Researcher: The target is 6-carboxy-5,6,7,8-tetrahydropterin synthase, and the binder is a 67-residue minibinder.
Target sequence: MAAFRIRVNHENLKFSSAHFVLFGNGQCESLHGHNYRAWVELEGSLQPSDYVMDFLAVKPLLKQICERLDHRMLLPTENEDLKIREGSSVVEVIYGAKQYSFPAEDVLLLPIHNATAELLARYICGELKTEIKNRYGGEGVVTIRVGVQESFGQEASYEEAF
Starting binder, our first baseline: RRYSRAFIRAAERGERILRSRKERGAPLDEAALERLKEAAEFQFPLSEADWAELRPILERIAARLAQ

Structure prediction before any mutation:
Amino acid sequence: MAAFRIRVNHENLKFSSAHFVLFGNGQCESLHGHNYRAWVELEGSLQPSDYVMDFLAVKPLLKQICERLDHRMLLPTENEDLKIREGSSVVEVIYGAKQYSFPAEDVLLLPIHNATAELLARYICGELKTEIKNRYGGEGVVTIRVGVQESFGQEASYEEAF
Amino acid sequence: RRYSRAFIRAAERGERILRSRKERGAPLDEAALERLKEAAEFQFPLSEADWAELRPILERIAARLAQ
Repeated sequence: MAAFRIRVNHENLKFSSAHFVLFGNGQCESLHGHNYRAWVELEGSLQPSDYVMDFLAVKPLLKQICERLDHRMLLPTENEDLKIREGSSVVEVIYGAKQYSFPAEDVLLLPIHNATAELLARYICGELKTEIKNRYGGEGVVTIRVGVQESFGQEASYEEAF
Repeated sequence: RRYSRAFIRAAERGERILRSRKERGAPLDEAALERLKEAAEFQFPLSEADWAELRPILERIAARLAQ
């Protein structure tokens, strides 16, 4: 069965964020960051307009998600070993023997288990799917796929039914 | 008796962690609950009485998820 696919990938779909990946047993990466890039693909049938979905409808939604992630320390709230305490001005973080203190405005808490490119792709996919459905409905769309590139062609992607 | 905002937030966070563990195939056992308690002790100003009440709630959630 033939299906049409559109891909939205633009230089402004990016976010620069700090993170570290948690390995367990109190072990994790040193704190660092990436200049991430994101893209989305939608697969499905043509609407009467001869579109799967208008690029002008989708691109701003992904851009808004990227803007929320941009210039933030990404902290995974679904990791039971990462201790996070939010104060009014400071977020305190403990992982094993490591301790961090961040300005609250620099932190973004994400409902993920680990701040890997894979789980960021899934997070963005869920957010974008919800926004597309809420704003436009997405009739005829069958699949949504999001990719997150963290560096030098190193990319993870996540796909699910729309 | 009403539950405090901190208690409710702790219960919600605990449920999200348990659901994430289920999805990842991680055990939903006593060790998992103890790790949740340790993380929540750092995050929320809960009394020992609150913890005694919260733990059975989280155990019921874990049992439901494990079925």
Everything we discuss, structures and outcomes alike, is computed; no assay has measured any of this binding. The first design has three mutations: serine in place of Arg13, valine in place of Arg24 and alanine in place of Arg35. How would you describe their joint impact on binding?

Modeller: Strongly negative, most likely. In the baseline, the binder's Arg13 on helix 1 lies against the target's Thr77. Arg24, on the same helix, pairs with the target's Glu80 and hydrogen-bonds to His113, while Arg35 on helix 2 pairs with Glu80 and Asp81. The model finds no dependable placement for the new design. Removing three positive charges beside an acidic patch probably hurts, but the shares can't be separated. The starting sequence remains the baseline.

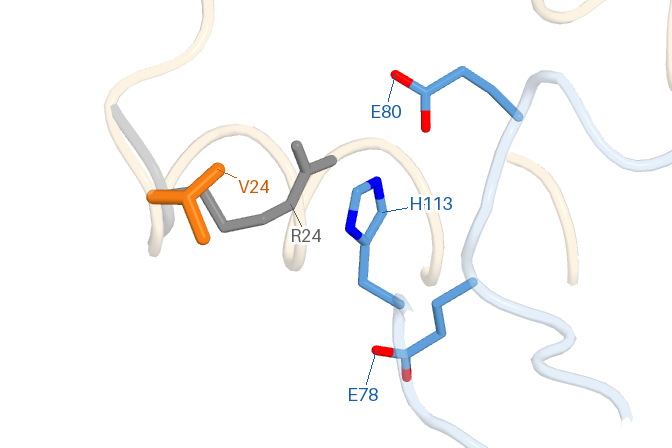
Valine in place of the binder's Arg24, in orange over the gray arginine and laid onto the earlier pose, with the target's Glu78, Glu80 and His113 in blue. In every panel, a dashed line is a polar contact in that particular model; the description keeps to bonds found in a majority of the models.

Researcher: Next, tryptophan in place of Glu23, on helix 1. In what direction, if any, would it move binding?

Modeller: Downward, and by a lot, in the predictions. The binder's Glu23 forms a salt bridge with the target's Arg122. Tryptophan is bulky and carries no charge to offer that arginine, which probably explains the drop. The modelled complex loses its reliable pose, so no replacement contacts can be read. The baseline stands.

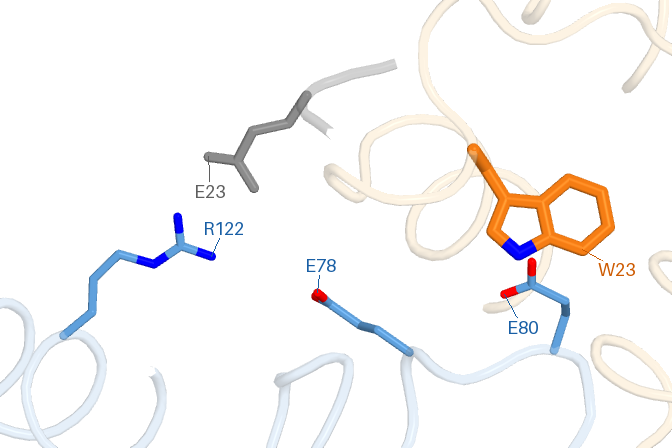
Tryptophan in place of the binder's Glu23, laid onto the earlier pose, with the target's Glu78, Glu80 and Arg122.

Researcher: If glutamate were adopted in place of Phe42, on helix 2, would it be worth keeping for binding purposes?

Modeller: No, binding is predicted to decline severely. Phe42 covers a broad stretch of the target: Lys83, Ile84, Arg85, Glu92 and Ile94. Glutamate swaps a greasy aromatic ring for a charged chain, a poor match for the isoleucines and for the like-charged Glu92. That likely costs the contact, and the prediction no longer places the binder with confidence. Phe42 stays.

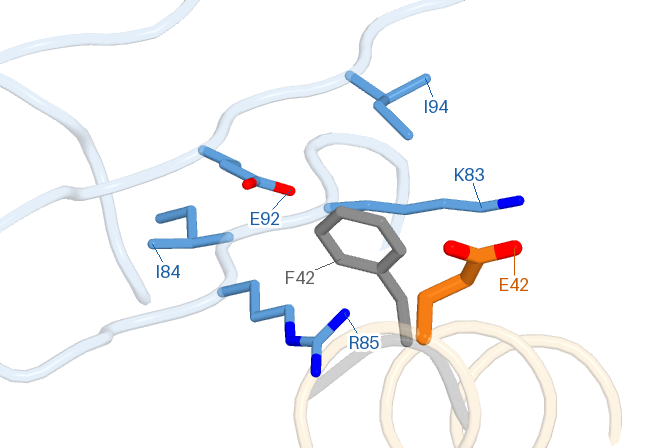
Glutamate in place of the binder's Phe42, with the target's Lys83, Ile84, Arg85, Glu92 and Ile94.

Researcher: Suppose three mutations were present together: lysine in place of Arg16, leucine in place of Glu38 and tyrosine in place of Phe42. Would this become a poorer binder of the target?

Modeller: Yes, a much poorer one by prediction. In the baseline, Arg16 only grazes the target's Glu78 and Glu38 only grazes Lys83, whereas Phe42 has its wide contact. Tyrosine keeps the ring but adds a polar hydroxyl, which may suit this greasy spot less well. Still, the three changes arrive together, and with no trustworthy pose none can be singled out. The baseline is unchanged.

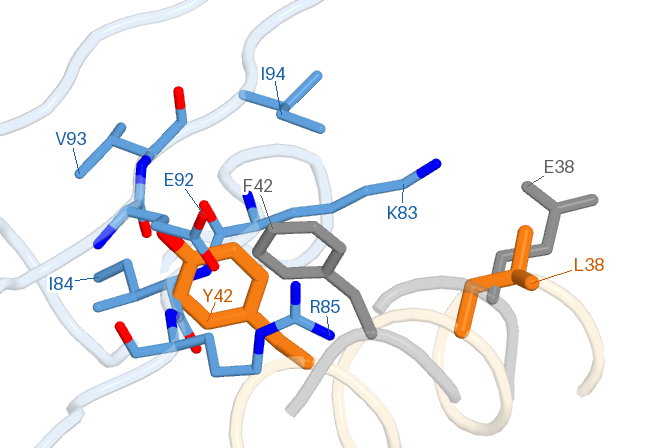
Tyrosine in place of the binder's Phe42 and leucine in place of Glu38, laid onto the earlier pose, with the target's Lys83, Ile84, Arg85, Glu92, Val93 and Ile94.

Researcher: Another triple: serine in place of Arg13, glutamate in place of Ser20 and glutamine in place of Ala39. How would you describe the impact on binding?

Modeller: Negligible, most likely. Serine at 13 gives up the contact with the target's Thr77 and just brushes Glu78. Glutamate at 20 moves from Glu78 to His113 and gains a salt bridge with Arg122. Glutamine at 39, where alanine hardly reached the target, now hydrogen-bonds to the backbone of Asn79 and Leu82 and lies against Glu80. Meanwhile the binder's Arg9 loses its salt bridge with the target's Glu86. Gains and losses may cancel, though the predictions can't apportion them. None of the three is carried forward.

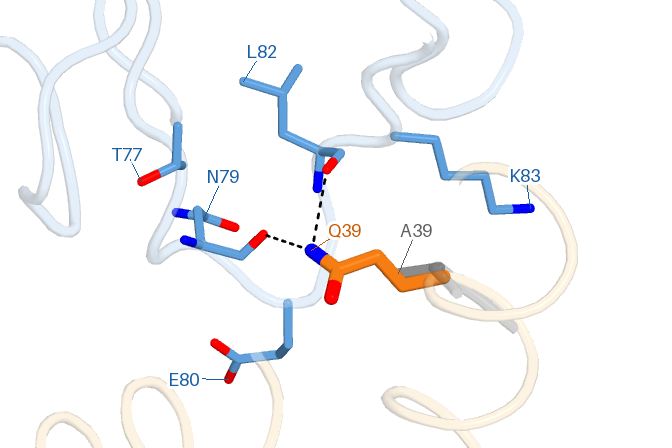
Glutamine in place of the binder's Ala39, with the target's Thr77, Asn79, Glu80, Leu82 and Lys83.

Researcher: Now lysine in place of Arg24 alone. Which way, if any, would binding move?

Modeller: Downward, according to the model. Arg24 pairs with the target's Glu80 and also hydrogen-bonds to and lies against His113. Lysine keeps the positive charge, so charge alone seems not to be enough; arginine's larger, flatter head group probably serves two neighbors better. The new design has no reliable pose to confirm this. Arg24 stays.

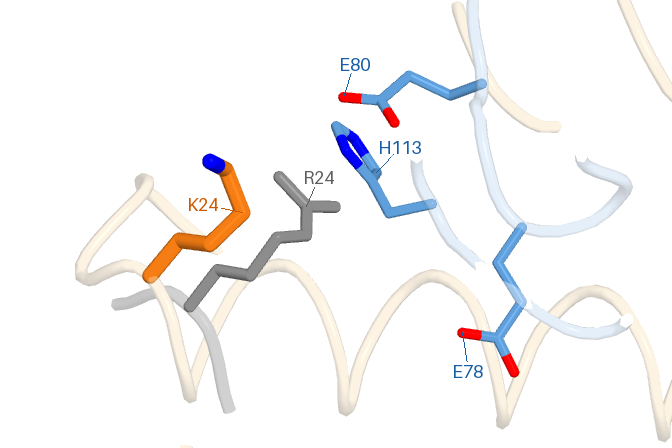
Lysine in place of the binder's Arg24, with the target's Glu78, Glu80 and His113.

Researcher: If aspartate were adopted in place of Glu23, would it be worth keeping?

Modeller: No, a large decline in binding is predicted. The charge is the same as glutamate's, but the side chain is shorter, so it may not reach the target's Arg122 as well. That is an inference, because the predicted placement becomes too uncertain to read. Glu23 remains in the baseline.

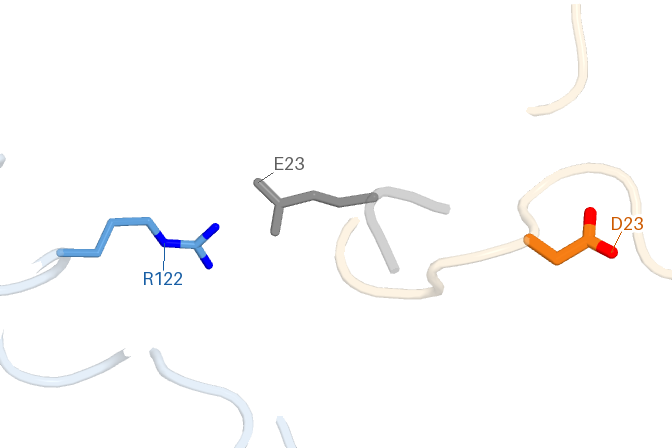
Aspartate in place of the binder's Glu23, laid onto the earlier pose, with the target's Arg122.

Researcher: Suppose asparagine were present in place of Gln43, on helix 2. Would the binder become a poorer one?

Modeller: No, a better one is expected. Gln43 rests against the target's Ile84. Asparagine keeps that contact and adds a hydrogen bond to the backbone of Ile84. The shorter amide probably sits better at this distance. Asparagine at 43 is carried forward, and the design that holds it becomes the baseline.

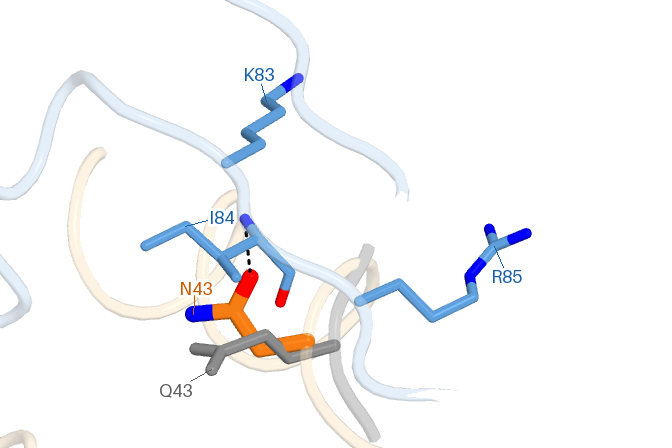
Asparagine in place of the binder's Gln43, with the target's Lys83, Ile84 and Arg85.

Researcher: On that new baseline, take glutamine in place of Ala39 by itself. What impact on binding do you see?

Modeller: Positive, most likely, and large. Alanine is too small to do more than skim the target's Glu80. Glutamine hydrogen-bonds to the backbone of Asn79 and Leu82 and lies against Glu80, at the modest cost of Arg35's packing on Glu80. A longer polar side chain plausibly suits the exposed backbone of this loop. The same glutamine made similar contacts in the earlier triple without a net gain, so its companions there, or the older baseline, may have masked its value. Glutamine at 39 joins asparagine at 43 in the baseline.

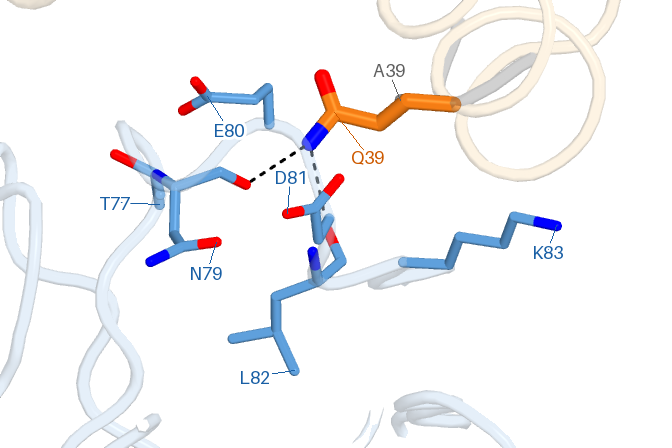
Glutamine in place of the binder's Ala39, with the target's Thr77, Asn79, Glu80, Asp81, Leu82 and Lys83.

Researcher: Methionine in place of Ile17, on helix 1: in what direction, if any, does binding go?

Modeller: Steeply downward, in the predictions. Ile17 touches both Glu78 and Glu80 of the target; methionine keeps only Glu78. The binder's Ser20 picks up a contact with Glu78, which evidently doesn't compensate. Methionine's floppier chain may fill the space less well, but the contact changes look small for so large a drop. Ile17 stays.

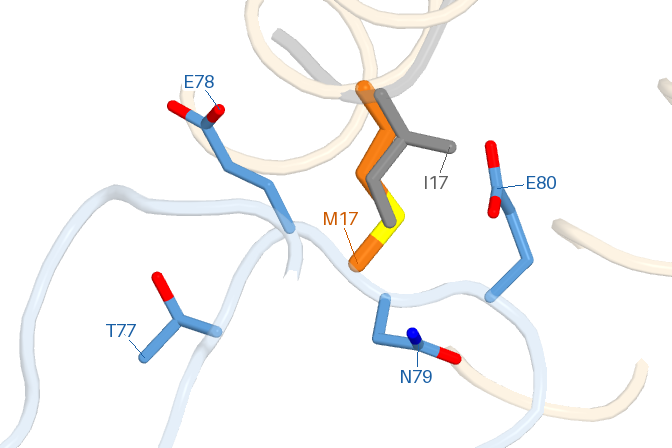
Methionine in place of the binder's Ile17, with the target's Thr77, Glu78, Asn79 and Glu80.

Researcher: If tryptophan were adopted in place of Phe42, would that be worth keeping?

Modeller: No, binding is predicted to decline. Tryptophan still covers the target's Lys83, Ile84, Arg85 and Ile94 but loses Glu92. It is aromatic and greasy, so the likeliest problem is its size. Phe42 is retained.

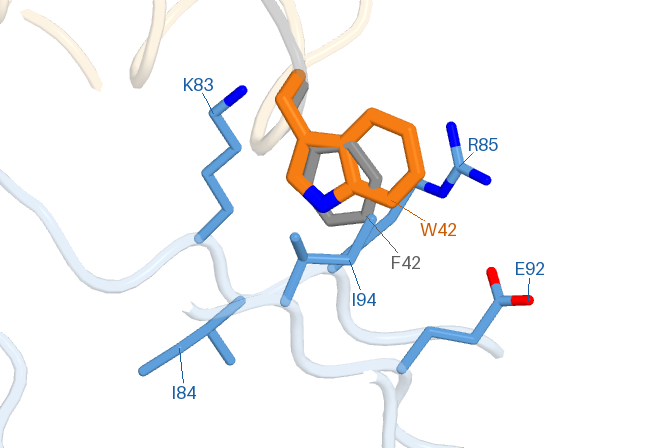
Tryptophan in place of the binder's Phe42, with the target's Lys83, Ile84, Arg85, Glu92 and Ile94.

Researcher: Suppose histidine sat in place of Arg21, on helix 1. Would this be a poorer binder?

Modeller: Yes, a far poorer one by prediction. Arg21 packs on the target's Glu80 and forms a salt bridge with it. Histidine still packs there and makes a hydrogen bond, but the salt bridge goes, and the neighboring Arg24 loses its own salt bridge with Glu80 as well. Histidine is shorter and often uncharged, so it probably answers this glutamate weakly. The baseline keeps Arg21.

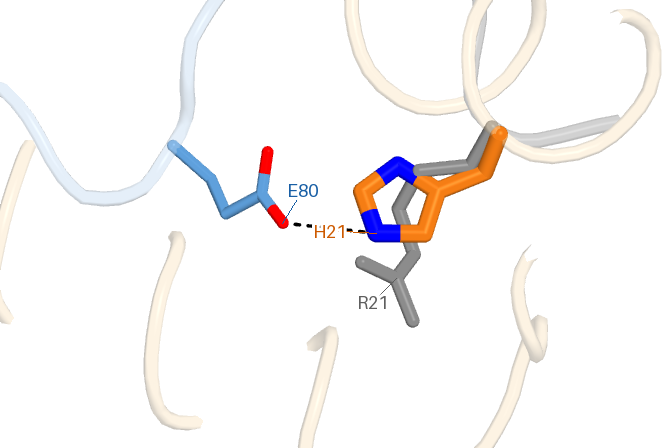
Histidine in place of the binder's Arg21, with the target's Glu80.

Researcher: Three together: alanine in place of Arg16, tyrosine in place of Ile17 and aspartate in place of Arg35. How would you describe the impact?

Modeller: Strongly negative, most likely. In the current baseline, Arg16 packs on the target's Glu78 and forms a salt bridge with it, Ile17 touches Glu78 and Glu80, and Arg35 pairs with Asp81. This design removes two positive charges and puts a negative one near acidic residues, so repulsion is a reasonable suspect. The model offers no firm pose, and the blame can't be divided. None of the three is kept.

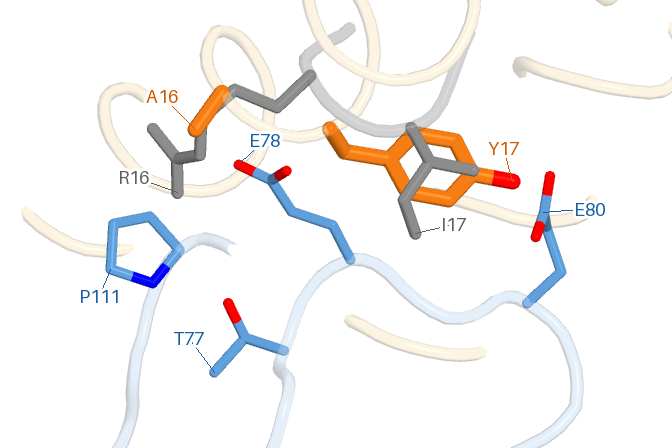
Tyrosine in place of the binder's Ile17 and alanine in place of Arg16, with the target's Thr77, Glu78, Glu80 and Pro111.

Researcher: What about arginine in place of Glu23? Which direction, if any?

Modeller: Downward, the predictions suggest. The salt bridge with the target's Arg122 is replaced by two like charges close together. The new arginine does pair with the target's Glu78, but the binder's Arg16 loses its own salt bridge there. Gln39 also gains a hydrogen bond to the backbone of Glu80. Repulsion from Arg122 probably outweighs these gains. Glu23 stays.

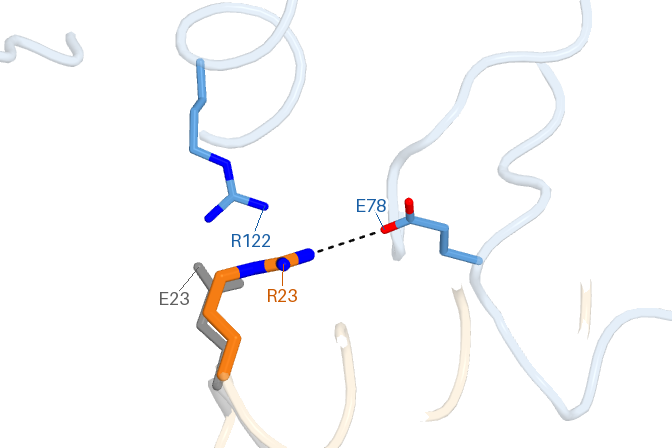
Arginine in place of the binder's Glu23, with the target's Glu78 and Arg122.

Researcher: If histidine were adopted in place of Arg24, would it be worth keeping?

Modeller: No, a large loss of binding is predicted. Histidine still packs on the target's His113, but both the hydrogen bond to it and the salt bridge with Glu80 disappear. The shorter, weakly charged ring probably can't do both of arginine's jobs. Arg24 remains.

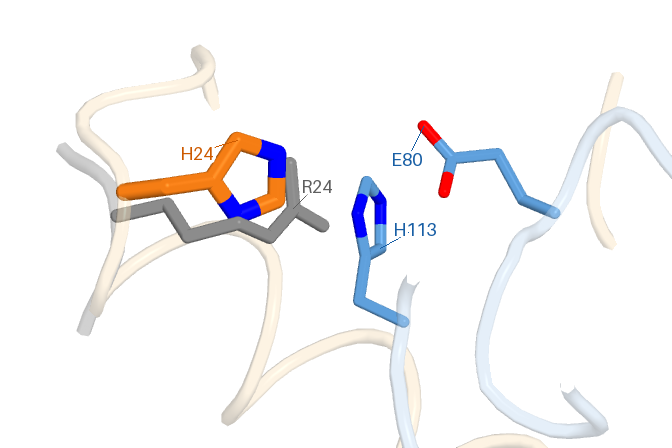
Histidine in place of the binder's Arg24, with the target's Glu80 and His113.

Researcher: Suppose three mutations came together: arginine in place of Ile8 on helix 1, glycine in place of Pro45 in a loop, and glutamate in place of Asp50 on helix 3. Would the binder get poorer?

Modeller: No, a better one is expected. Yet none of these positions has a steady contact with the target, before or after, so the interface doesn't explain the gain. Nor can it be assigned to any one of the three. All three are carried forward, alongside glutamine at 39 and asparagine at 43, as the new baseline.

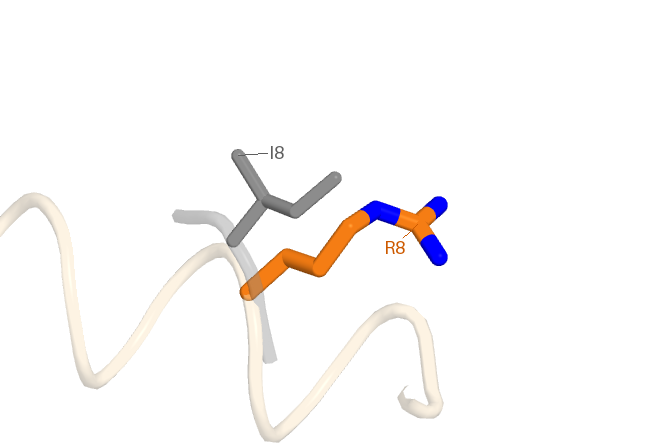
Arginine in place of the binder's Ile8, with no target residue close enough to be drawn.

Researcher: From there, glutamate in place of Asn43. What impact on binding?

Modeller: Strongly negative, most likely. Glutamate keeps the hydrogen bond to the backbone of the target's Ile84 and the packing on that residue, but loses contact with Lys83. Elsewhere, Arg13 gains hydrogen bonds to the backbone of Thr77 and Leu82, and Gln39 gains one to that of Glu80. On contacts alone, the size of this drop is unexplained. Asn43 stays.

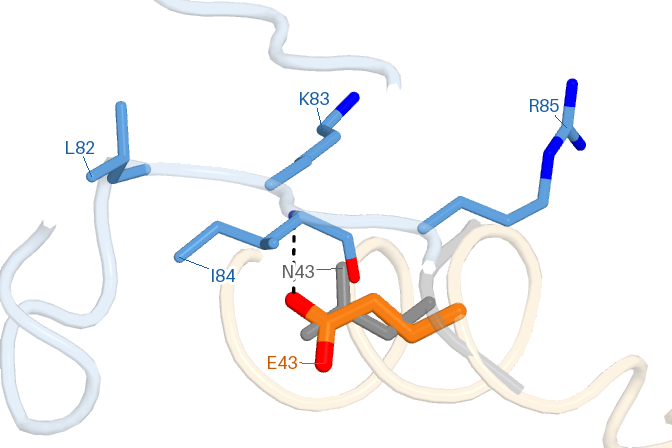
Glutamate in place of the binder's Asn43, with the target's Leu82, Lys83, Ile84 and Arg85.

Researcher: Histidine in place of Arg21, with asparagine in place of both Arg35 and Glu38: in what direction, if any, would binding move?

Modeller: Sharply downward, by prediction. Arg21 pairs with the target's Glu80, Arg35 pairs with Glu80 and Asp81, and Glu38 makes only a marginal contact with Lys83. Losing positive charge opposite two acids is the likely trouble, and histidine at 21 is also predicted to be costly alone. With the pose unresolved, the parts played by 35 and 38 stay open. The baseline doesn't change.

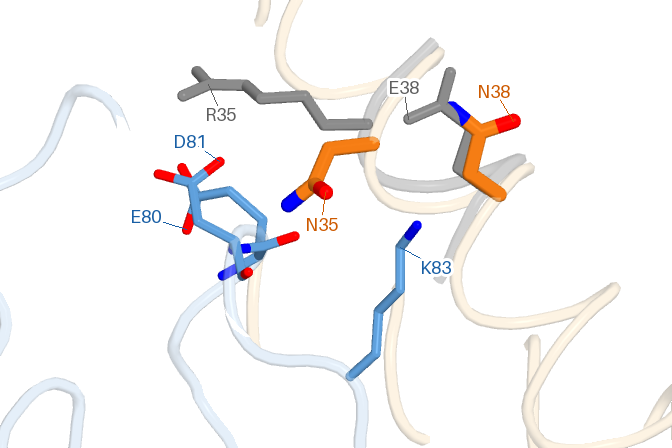
Asparagine in place of the binder's Arg35 and Glu38, laid onto the earlier pose, with the target's Glu80, Asp81 and Lys83.

Researcher: And if leucine were adopted in place of Arg13, would it be worth keeping?

Modeller: Not especially; binding is predicted to barely change. Arg13 rests on the target's Thr77, and leucine does the same while also touching Glu78. Arginine forms no salt bridge here, so little charge pairing is lost. With no clear gain, Arg13 stays in the baseline.

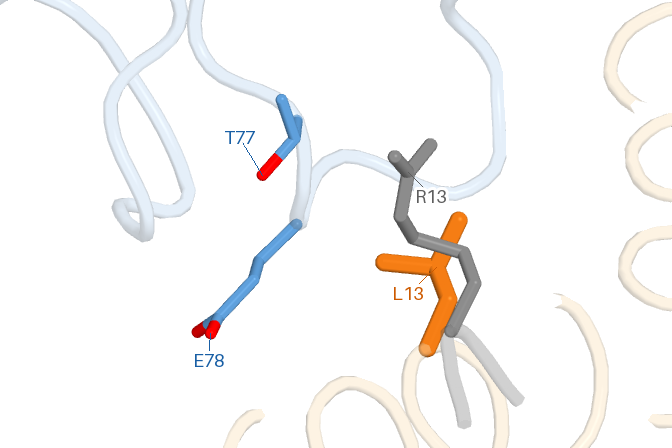
Leucine in place of the binder's Arg13, with the target's Thr77 and Glu78.

Researcher: So which design is the best overall?

Modeller: The baseline as it now stands, with arginine at 8, glutamine at 39, asparagine at 43, glycine at 45 and glutamate at 50. It is predicted to bind far better than the starting design, and its modelled interface is confident.
Final binder: RRYSRAFRRAAERGERILRSRKERGAPLDEAALERLKEQAEFNFGLSEAEWAELRPILERIAARLAQ

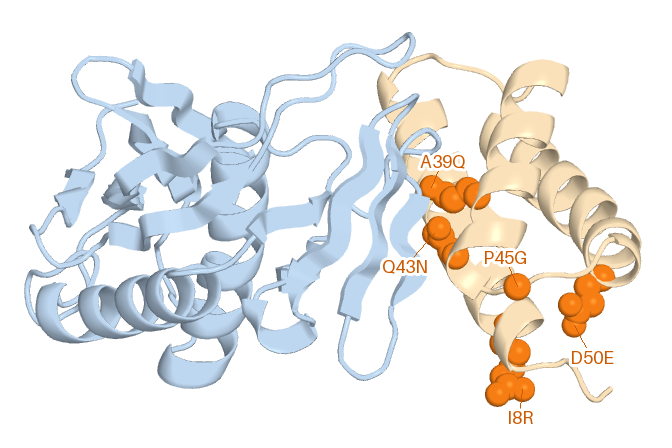
The whole final complex, with the target in pale blue, the binder in pale orange and the side chains that differ from the start as orange spheres.

Researcher: What does this target want from a binder?

Modeller: The predictions favor positive charge on helix 1 facing the target's acidic loop. Arginine at 24 is the clearest case, since lysine and histidine each do worse, and arginine at 21 is preferred to histidine. Arginines at 16 and 35 also pair with acids, but they were changed only in company, so their own worth is less certain. Position 23 wants the reverse, a glutamate for the target's Arg122: aspartate, tryptophan and arginine all lose ground.

Between the charges, position 17 favors isoleucine over methionine, and position 42 favors phenylalanine over glutamate or tryptophan; tyrosine at either was tried only in combinations. On helix 2, amides that reach the target's backbone help: glutamine at 39 and asparagine at 43. Position 13 looks tolerant.

What to avoid is a charge facing its like, a shortened side chain where a salt bridge needs reach, and extra bulk at 42. Nor should contacts simply be counted: glutamate at 43 comes with added hydrogen bonds and still fares far worse, while three changes away from the interface accompany a predicted gain that the contacts leave unexplained.